# Nanobody changes at an 8-oxo-dGTP diphosphatase interface

The target is 8-oxo-dGTP diphosphatase from an unclassified Candidatus Omnitrophota organism.

Target sequence: MKPHLDVVAGLIKQGDKILISQRKENDTFGLLWEFPGGKIEEGESLEEALKREIKEELGVEIKSKKLIHTFEDETEKLKITVYLLEGEITKGKLQALECNNFAMVSLEKLKEFELAPVDKKILHFLQCNYKATPPEEN

Starting nanobody, numbered sequentially along the chain: QVQLVQSGGGLVQAGGSLRLSCAASVRIALVLRMGWYRQAPGKQRELVADITISGNTNYADSGKGRFTISRDNAKNTVYLQMNRLKPEDTAVYYCHALVNGVGRVSAWGQGTQVTVSS

Folding the sequences together gives this model.
């Protein structure tokens, strides 16, 4: 029976832009892009794990919001469940601390990036279920 | 403390069906992943099926195509429908839940005997 890993990922928004990060070259799926996040550590809630991972990888504080959806992925050695949380940046300036790069991109432009396998599932879900931001009311 | 109360199980003839239930003491919306493990005499406990808070299901090969896991949010309950049962399915079935609370908590049910006679 393969081990089962629980991972958090953030749909972190600023306006109509979504934060993505690029994995380091020597990591699994190196240089592919992902919704930032990581392994949930022992004793952490989903919200605590996301805050920690974003701070460590990108140097900013976030406010976690609701759990949006879960996604499954599997390698020959490992089964993975990804918990996608909504969030927004509250403090700090983005820095590539534990990743190769980052980008703030619209949902439409996400398909132009080479995403890791589970992140392609996330993108597909968002394209099917995520409503565009309504026009500003003036 | 999360409590899991199991029901269902019992003795059934090969080819028959059983439905296992597992009710959680917390709202099921806090249950990140919930499912069933089983342990036959002399064997290690193995995953049978689980379901995530978003409804994504996972099945072990031994029950794939015969077992269906589902959740009922109104009743805070997860069900395992087991069809076309075989003597090899005889085991104690344990409900398991992973809960997002103050920290993340794992809970186990008391166990339910399933016996499949030939």
């Amino acid at each position: 029976m393969k081990p089962h890993l629980d991972v958090v990922a953030g749909l972190i928004k600023q306006g109509d832009k979504i934060l993505i990060s690029q994995r380091k070259e020597n990591d699994t799926f190196g240089l592919l892009w992902e919704f930032p996040g990581g392994k949930i550590e022992e004793g952490e809630s989903l919200e605590e794990a996301l805050k920690r991972e974003i701070k460590e990888e990108l140097g900013v504080e976030i406010k976690s919001k609701k759990l949006i959806h879960t996604f499954e992925d599997e390698t020959e050695k490992l089964k993975i469940t990804v918990y996608l949380l909504e969030g927004e940046i509250t403090k700090g300036k983005l820095q590539a601390l534990e990743c190769n790069n980052f980008a703030m991109v619209s949902l439409e432009k996400l398909k132009e990036f080479e995403l890791a396998p589970v992140d392609k599932k996330i993108l597909h879900f968002l394209q099917c279920n995520y409503k565009a931001t309504p026009p500003e009311e003036n | 403390q999360v409590q899991l109360v199991q029901s269902g199980g019992g003795l059934v003839q090969a080819g028959g069906s059983l439905r296992l239930s597992c009710a959680a003491s917390v709202r099921i919306a806090l249950v990140l992943r919930m499912g069933w493990y089983r342990q036959a005499p002399g064997k290690q406990r193995e995953l049978v099926a689980d379901i995530t808070i978003s409804g994504n299901t996972n099945y072990a090969d031994s029950g794939k195509g015969r077992f269906t896991i589902s959740r009922d949010n109104a009743k805070n309950t997860v069900y395992l429908q087991m069809n076309r049962l075989k003597p090899e399915d005889t085991a104690v079935y344990y409900c398991h839940a992973l809960v997002n609370g103050v920290g993340r908590v794992s809970a186990w049910g008391q166990g339910t005997q399933v016996t499949v006679s030939s």

All structures here are computer models, and every binding outcome is predicted from them rather than measured.

## Round 1: D50Y

Binder D50, in CDR2, makes only marginal contact with target H4. Replacing it with tyrosine is computed to be unfavorable, and the starting design remains the parent. The variant has no reliable modelled pose, so its contacts are unknown. The large ring may be hard to accommodate in this parent's interface.

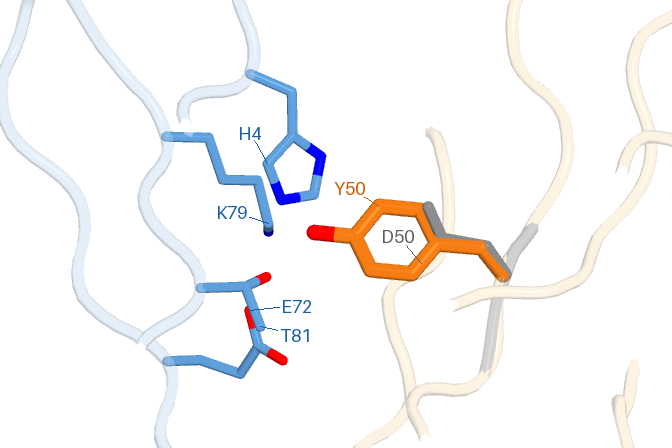
D50Y near target H4, E72, K79 and T81, with the old side chain in gray, the new one in orange and target residues in blue. Here and below, any dashes link polar atoms that lie close in one sampled model; a bond that most other predictions lack is treated as absent in the text.

## Round 2: S54D/N56S

Both changes lie in CDR2. Binder S54 hydrogen-bonds to target H69 and the T70 backbone, and packs against T70. Binder N56 hydrogen-bonds to the backbone and side chain of target T70 and rests against E72.

The pair is predicted to weaken binding and is dropped. No dependable pose emerges. Adding a charge and shortening a side chain could each disturb the hydrogen bonds along this target strand, but their effects cannot be separated.

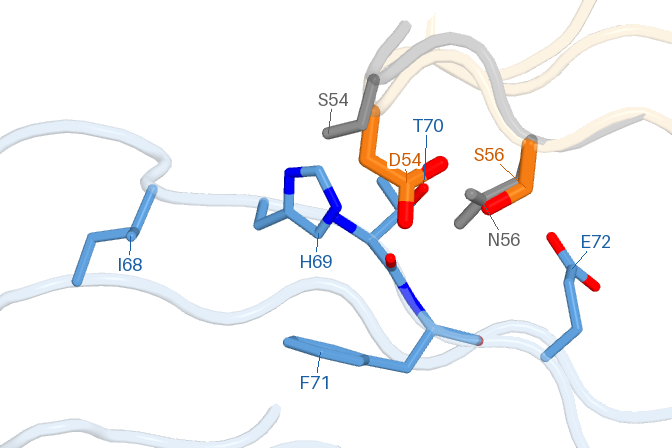
S54D/N56S beside target residues I68 through E72.

## Round 3: G103R/R104V

In CDR3, binder G103 only grazes target G43, E44 and S45. Binder R104 forms a salt bridge with target D6 and packs against I40.

The modelled interface improves greatly, and this variant becomes the parent. R103 lies against target G43 and E44. V104 gives up the salt bridge but packs against target I40, S45 and L46, and its backbone hydrogen-bonds to that of E44. A compact hydrophobic residue probably lets CDR3 settle closer to this surface, while the arginine may suit the acidic loop. Neither change is tested alone, so the gain belongs to the pair.

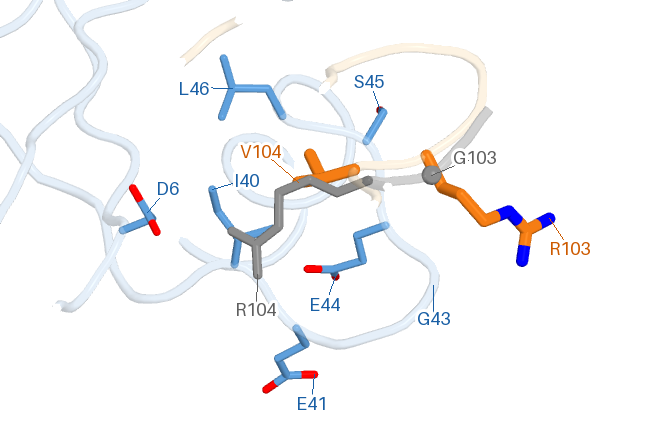
G103R/R104V with target D6, I40, E41 and G43 through L46.

## Round 4: D50Y

The tyrosine change is now made in the new parent, where binder D50 lightly touches target H4 and K79. The predicted effect is positive, and Y50 is carried forward.

The ring packs against target H4, E72 and K79, and Y50 hydrogen-bonds to E72. Binder framework residue L47 gains contact with target K79, while binder N56 and N58 stop packing against E72 and K79, respectively. Tyrosine appears to span a gap that aspartate leaves open. The contrast with round 1 suggests that this benefit depends on the altered CDR3, perhaps through a shift in how the nanobody sits.

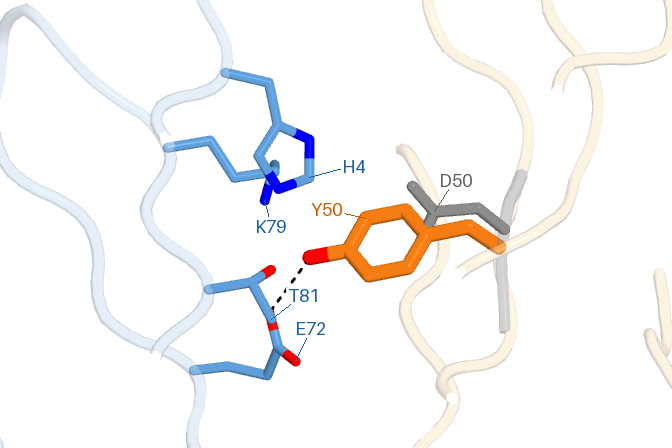
D50Y among target H4, E72, K79 and T81.

## Round 5: R33S

Binder R33, in CDR1, packs against target H4 and forms a salt bridge with D6. Serine at this position is far inferior by the score and is not kept. The model cannot place the variant with confidence. Serine has neither the reach nor the charge to pair with target D6, which likely removes an anchor.

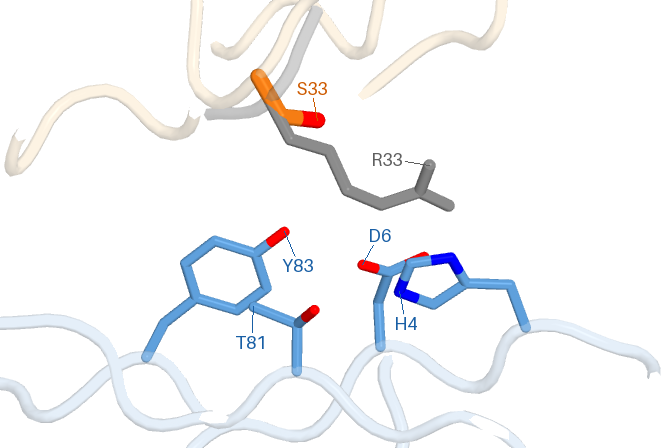
R33S with target H4, D6, T81 and Y83.

## Round 6: L32F

Binder L32, also in CDR1, sits against target L46 and Y83. Phenylalanine is predicted to weaken binding sharply, so leucine stays. The pose becomes uncertain. The side chain is still hydrophobic, which suggests that the difficulty lies in the size or flat shape of the ring.

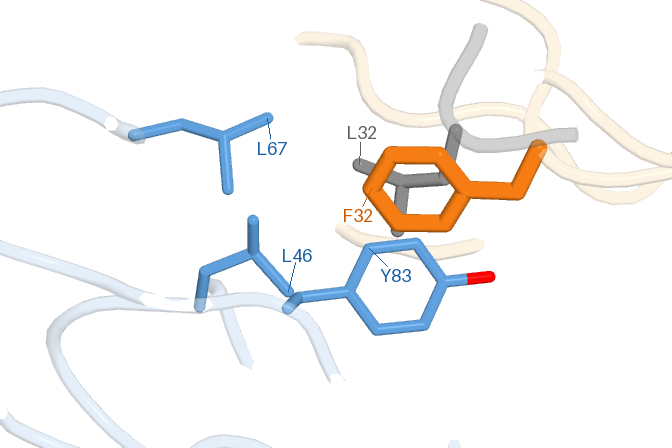
L32F next to target L46, L67 and Y83.

## Round 7: L32G

This change removes the binder side chain that meets target L46 and Y83. It is computed to be strongly unfavorable, and the parent is unchanged. There is again no reliable pose. Glycine would leave the hydrophobic patch uncovered and could loosen CDR1. Together with round 6, this points to a site that needs a nonpolar residue of about leucine's size.

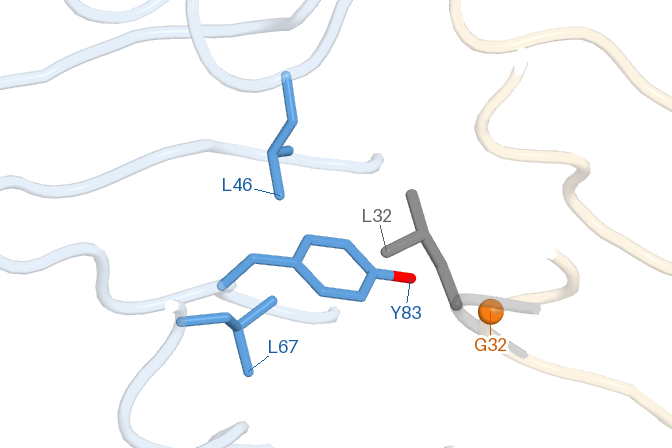
L32G next to target L46, L67 and Y83.

## Round 8: I53L

Binder I53, in CDR2, packs against target L67. With leucine in its place, the modelled interface deteriorates markedly, and I53 is retained. No trustworthy pose is available to explain so large an effect from an isomer. Branching at the beta carbon may matter for the fit against target L67 or for the shape of the loop.

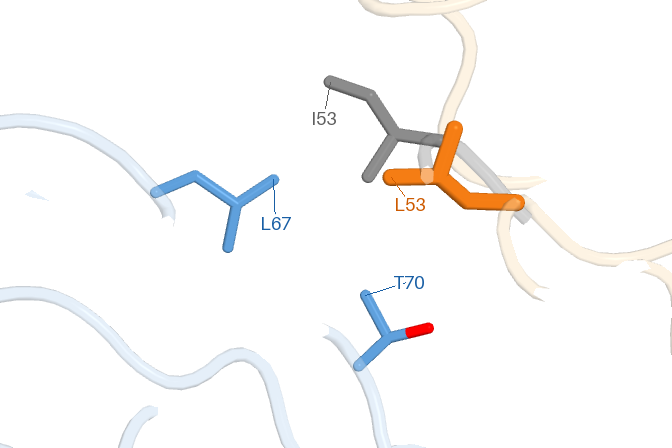
I53L beside target L67 and T70.

## Round 9: R33F/N56S

The changes replace binder R33, which contacts target H4 and D6, and binder N56, which hydrogen-bonds to the backbone and side chain of target T70. The predicted effect is strongly negative, and neither is adopted.

The complex cannot be modelled with confidence. Like serine in round 5, phenylalanine cannot form the salt bridge with target D6. That loss could be enough, although N56S may also contribute.

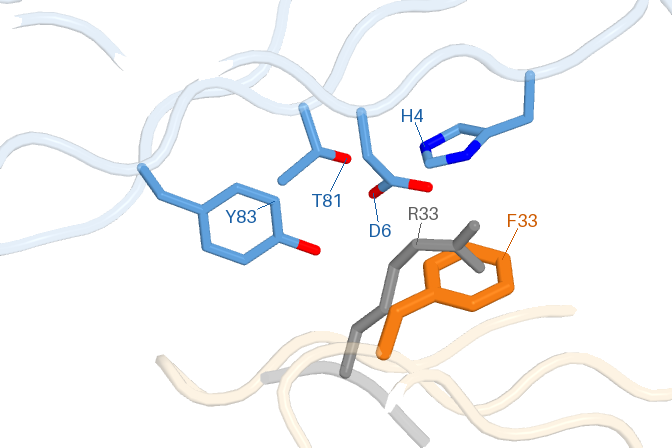
R33F with target H4, D6, T81 and Y83.

## Round 10: L32F/N56W

Aromatic rings replace binder L32, which meets target L46 and Y83, and binder N56, a hydrogen-bond partner of target T70. The variant scores as far inferior to the parent and is discarded. Its pose is unresolved. Because L32F alone is already highly unfavorable, the round says little about tryptophan at position 56.

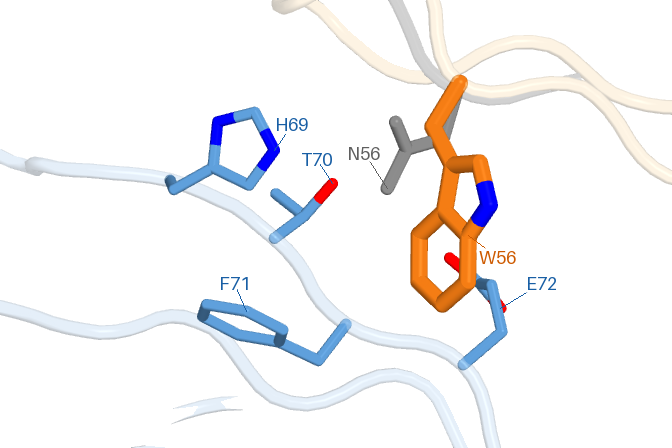
N56W alongside target H69 through E72.

## Round 11: S54H

In this parent, binder S54 packs against target H69 and T70 and hydrogen-bonds to both the backbone and side chain of T70. Histidine is predicted to weaken binding, so serine remains.

H54 packs against target L67 and H69 and hydrogen-bonds to the backbone of I68 and T70, but the bond to the T70 side chain is gone. Binder T52 also stops packing against target T70, while binder V104 gains contact with target L46. The new contacts apparently do not make up for a looser fit around T70.

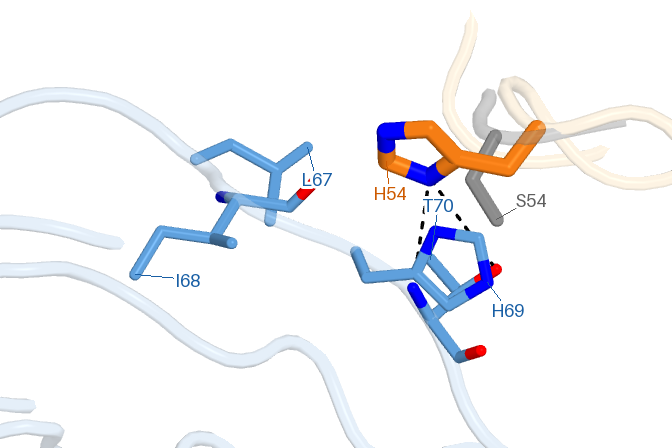
S54H beside target L67 through T70.

## Round 12: S54G

Glycine removes the binder hydroxyl from the same site beside target H69 and T70. This is computed to be highly unfavorable, and the parent stands. G54 only brushes those two residues and forms neither hydrogen bond. Taken with the histidine result, this suggests that the site needs a small side chain able to bond to T70 at close range.

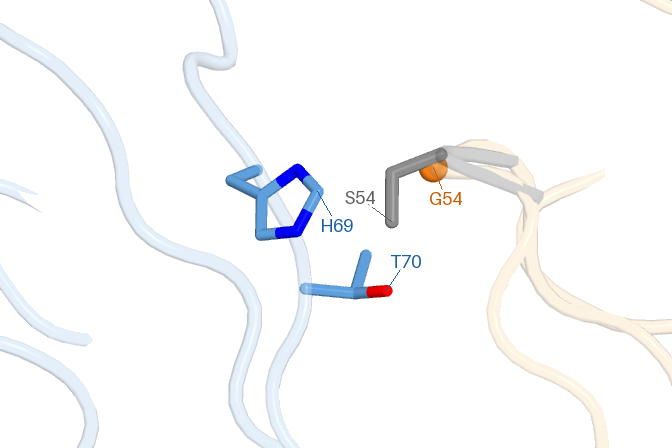
S54G beside target H69 and T70.

## Round 13: Y50V/R103M

Binder Y50 packs against target H4, E72 and K79 and hydrogen-bonds to E72, while binder R103 lies against target G43 and E44. With both replaced, the modelled interface deteriorates substantially, and the pair is set aside.

V50 keeps only a faint contact with target H4. M103 still packs against target G43 and E44, and binder V104 gains contact with target L46. The visible loss is at position 50, but removing a positive charge beside the acidic loop may matter too, and the two are not isolated.

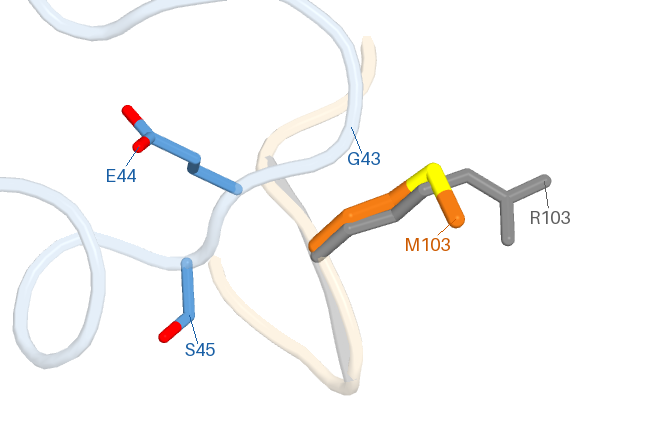
R103M with target G43, E44 and S45.

## Round 14: N100Y

Binder N100, in CDR3, packs against target L46 and hydrogen-bonds to its backbone and to E47. Tyrosine is predicted to weaken binding greatly and is not carried forward. The variant lacks a dependable pose. A short amide plausibly fits against the start of this target helix in a way that a bulky ring cannot.

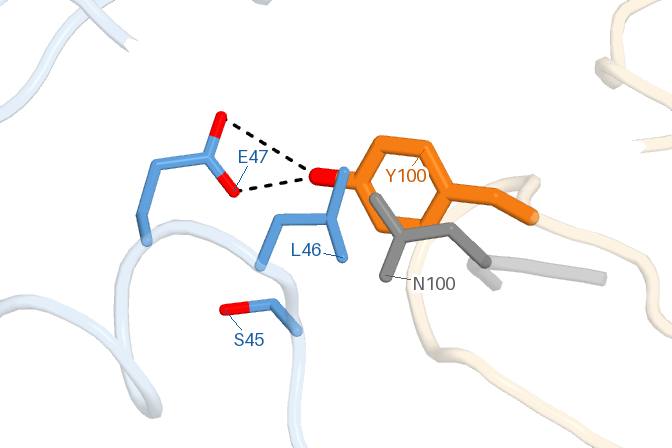
N100Y near target S45, L46 and E47.

## Round 15: V102D

Binder V102, in CDR3, has only glancing contact with target S45 and E48. Aspartate is superior by the score and is kept. D102 touches the same residues just as lightly, so the contacts do not explain the gain. A polar side chain may simply suit a largely exposed position.

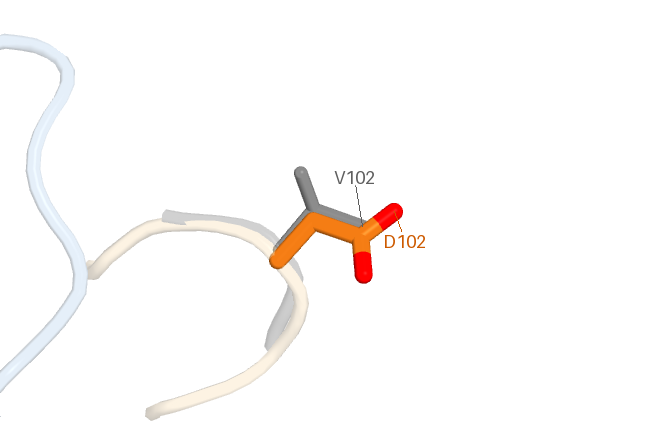
Close-up of V102D, with no target residue near enough to be drawn.

## Final design: D50Y/V102D/G103R/R104V

The best design combines the changes from rounds 3, 4 and 15. It is far superior to the start by the score, and its interface is predicted with confidence.

Final sequence: QVQLVQSGGGLVQAGGSLRLSCAASVRIALVLRMGWYRQAPGKQRELVAYITISGNTNYADSGKGRFTISRDNAKNTVYLQMNRLKPEDTAVYYCHALVNGDRVVSAWGQGTQVTVSS

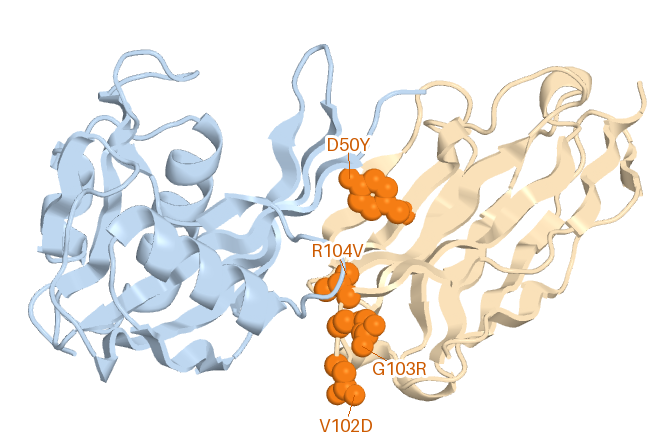
The final complex, with the target in pale blue, the binder in pale orange and the changed side chains as orange spheres.

## What the predictions favor

On the target's strands, the predictions favor a long, positive side chain at binder position 33 to pair with target D6, and small polar residues around target T70. Binder S54 has the clearest support there, while T52 and N56 add hydrogen bonds but are not tested individually. The hydrophobic contacts appear shape-specific, with binder L32 against target Y83 and binder I53 against target L67.

In CDR3, the models favor the short amide of N100 at target L46 and E47, and the R103/V104 pair along target I40 and G43 through S45. With that pair in place, tyrosine at binder position 50 usefully reaches target H4 and E72. Aspartate is preferred to valine at binder position 102, for reasons that remain unclear.

The predictions argue against removing the charge at binder position 33, placing rings at 32, 54 or 100, using glycine at 32 or 54, and exchanging isoleucine for leucine at 53.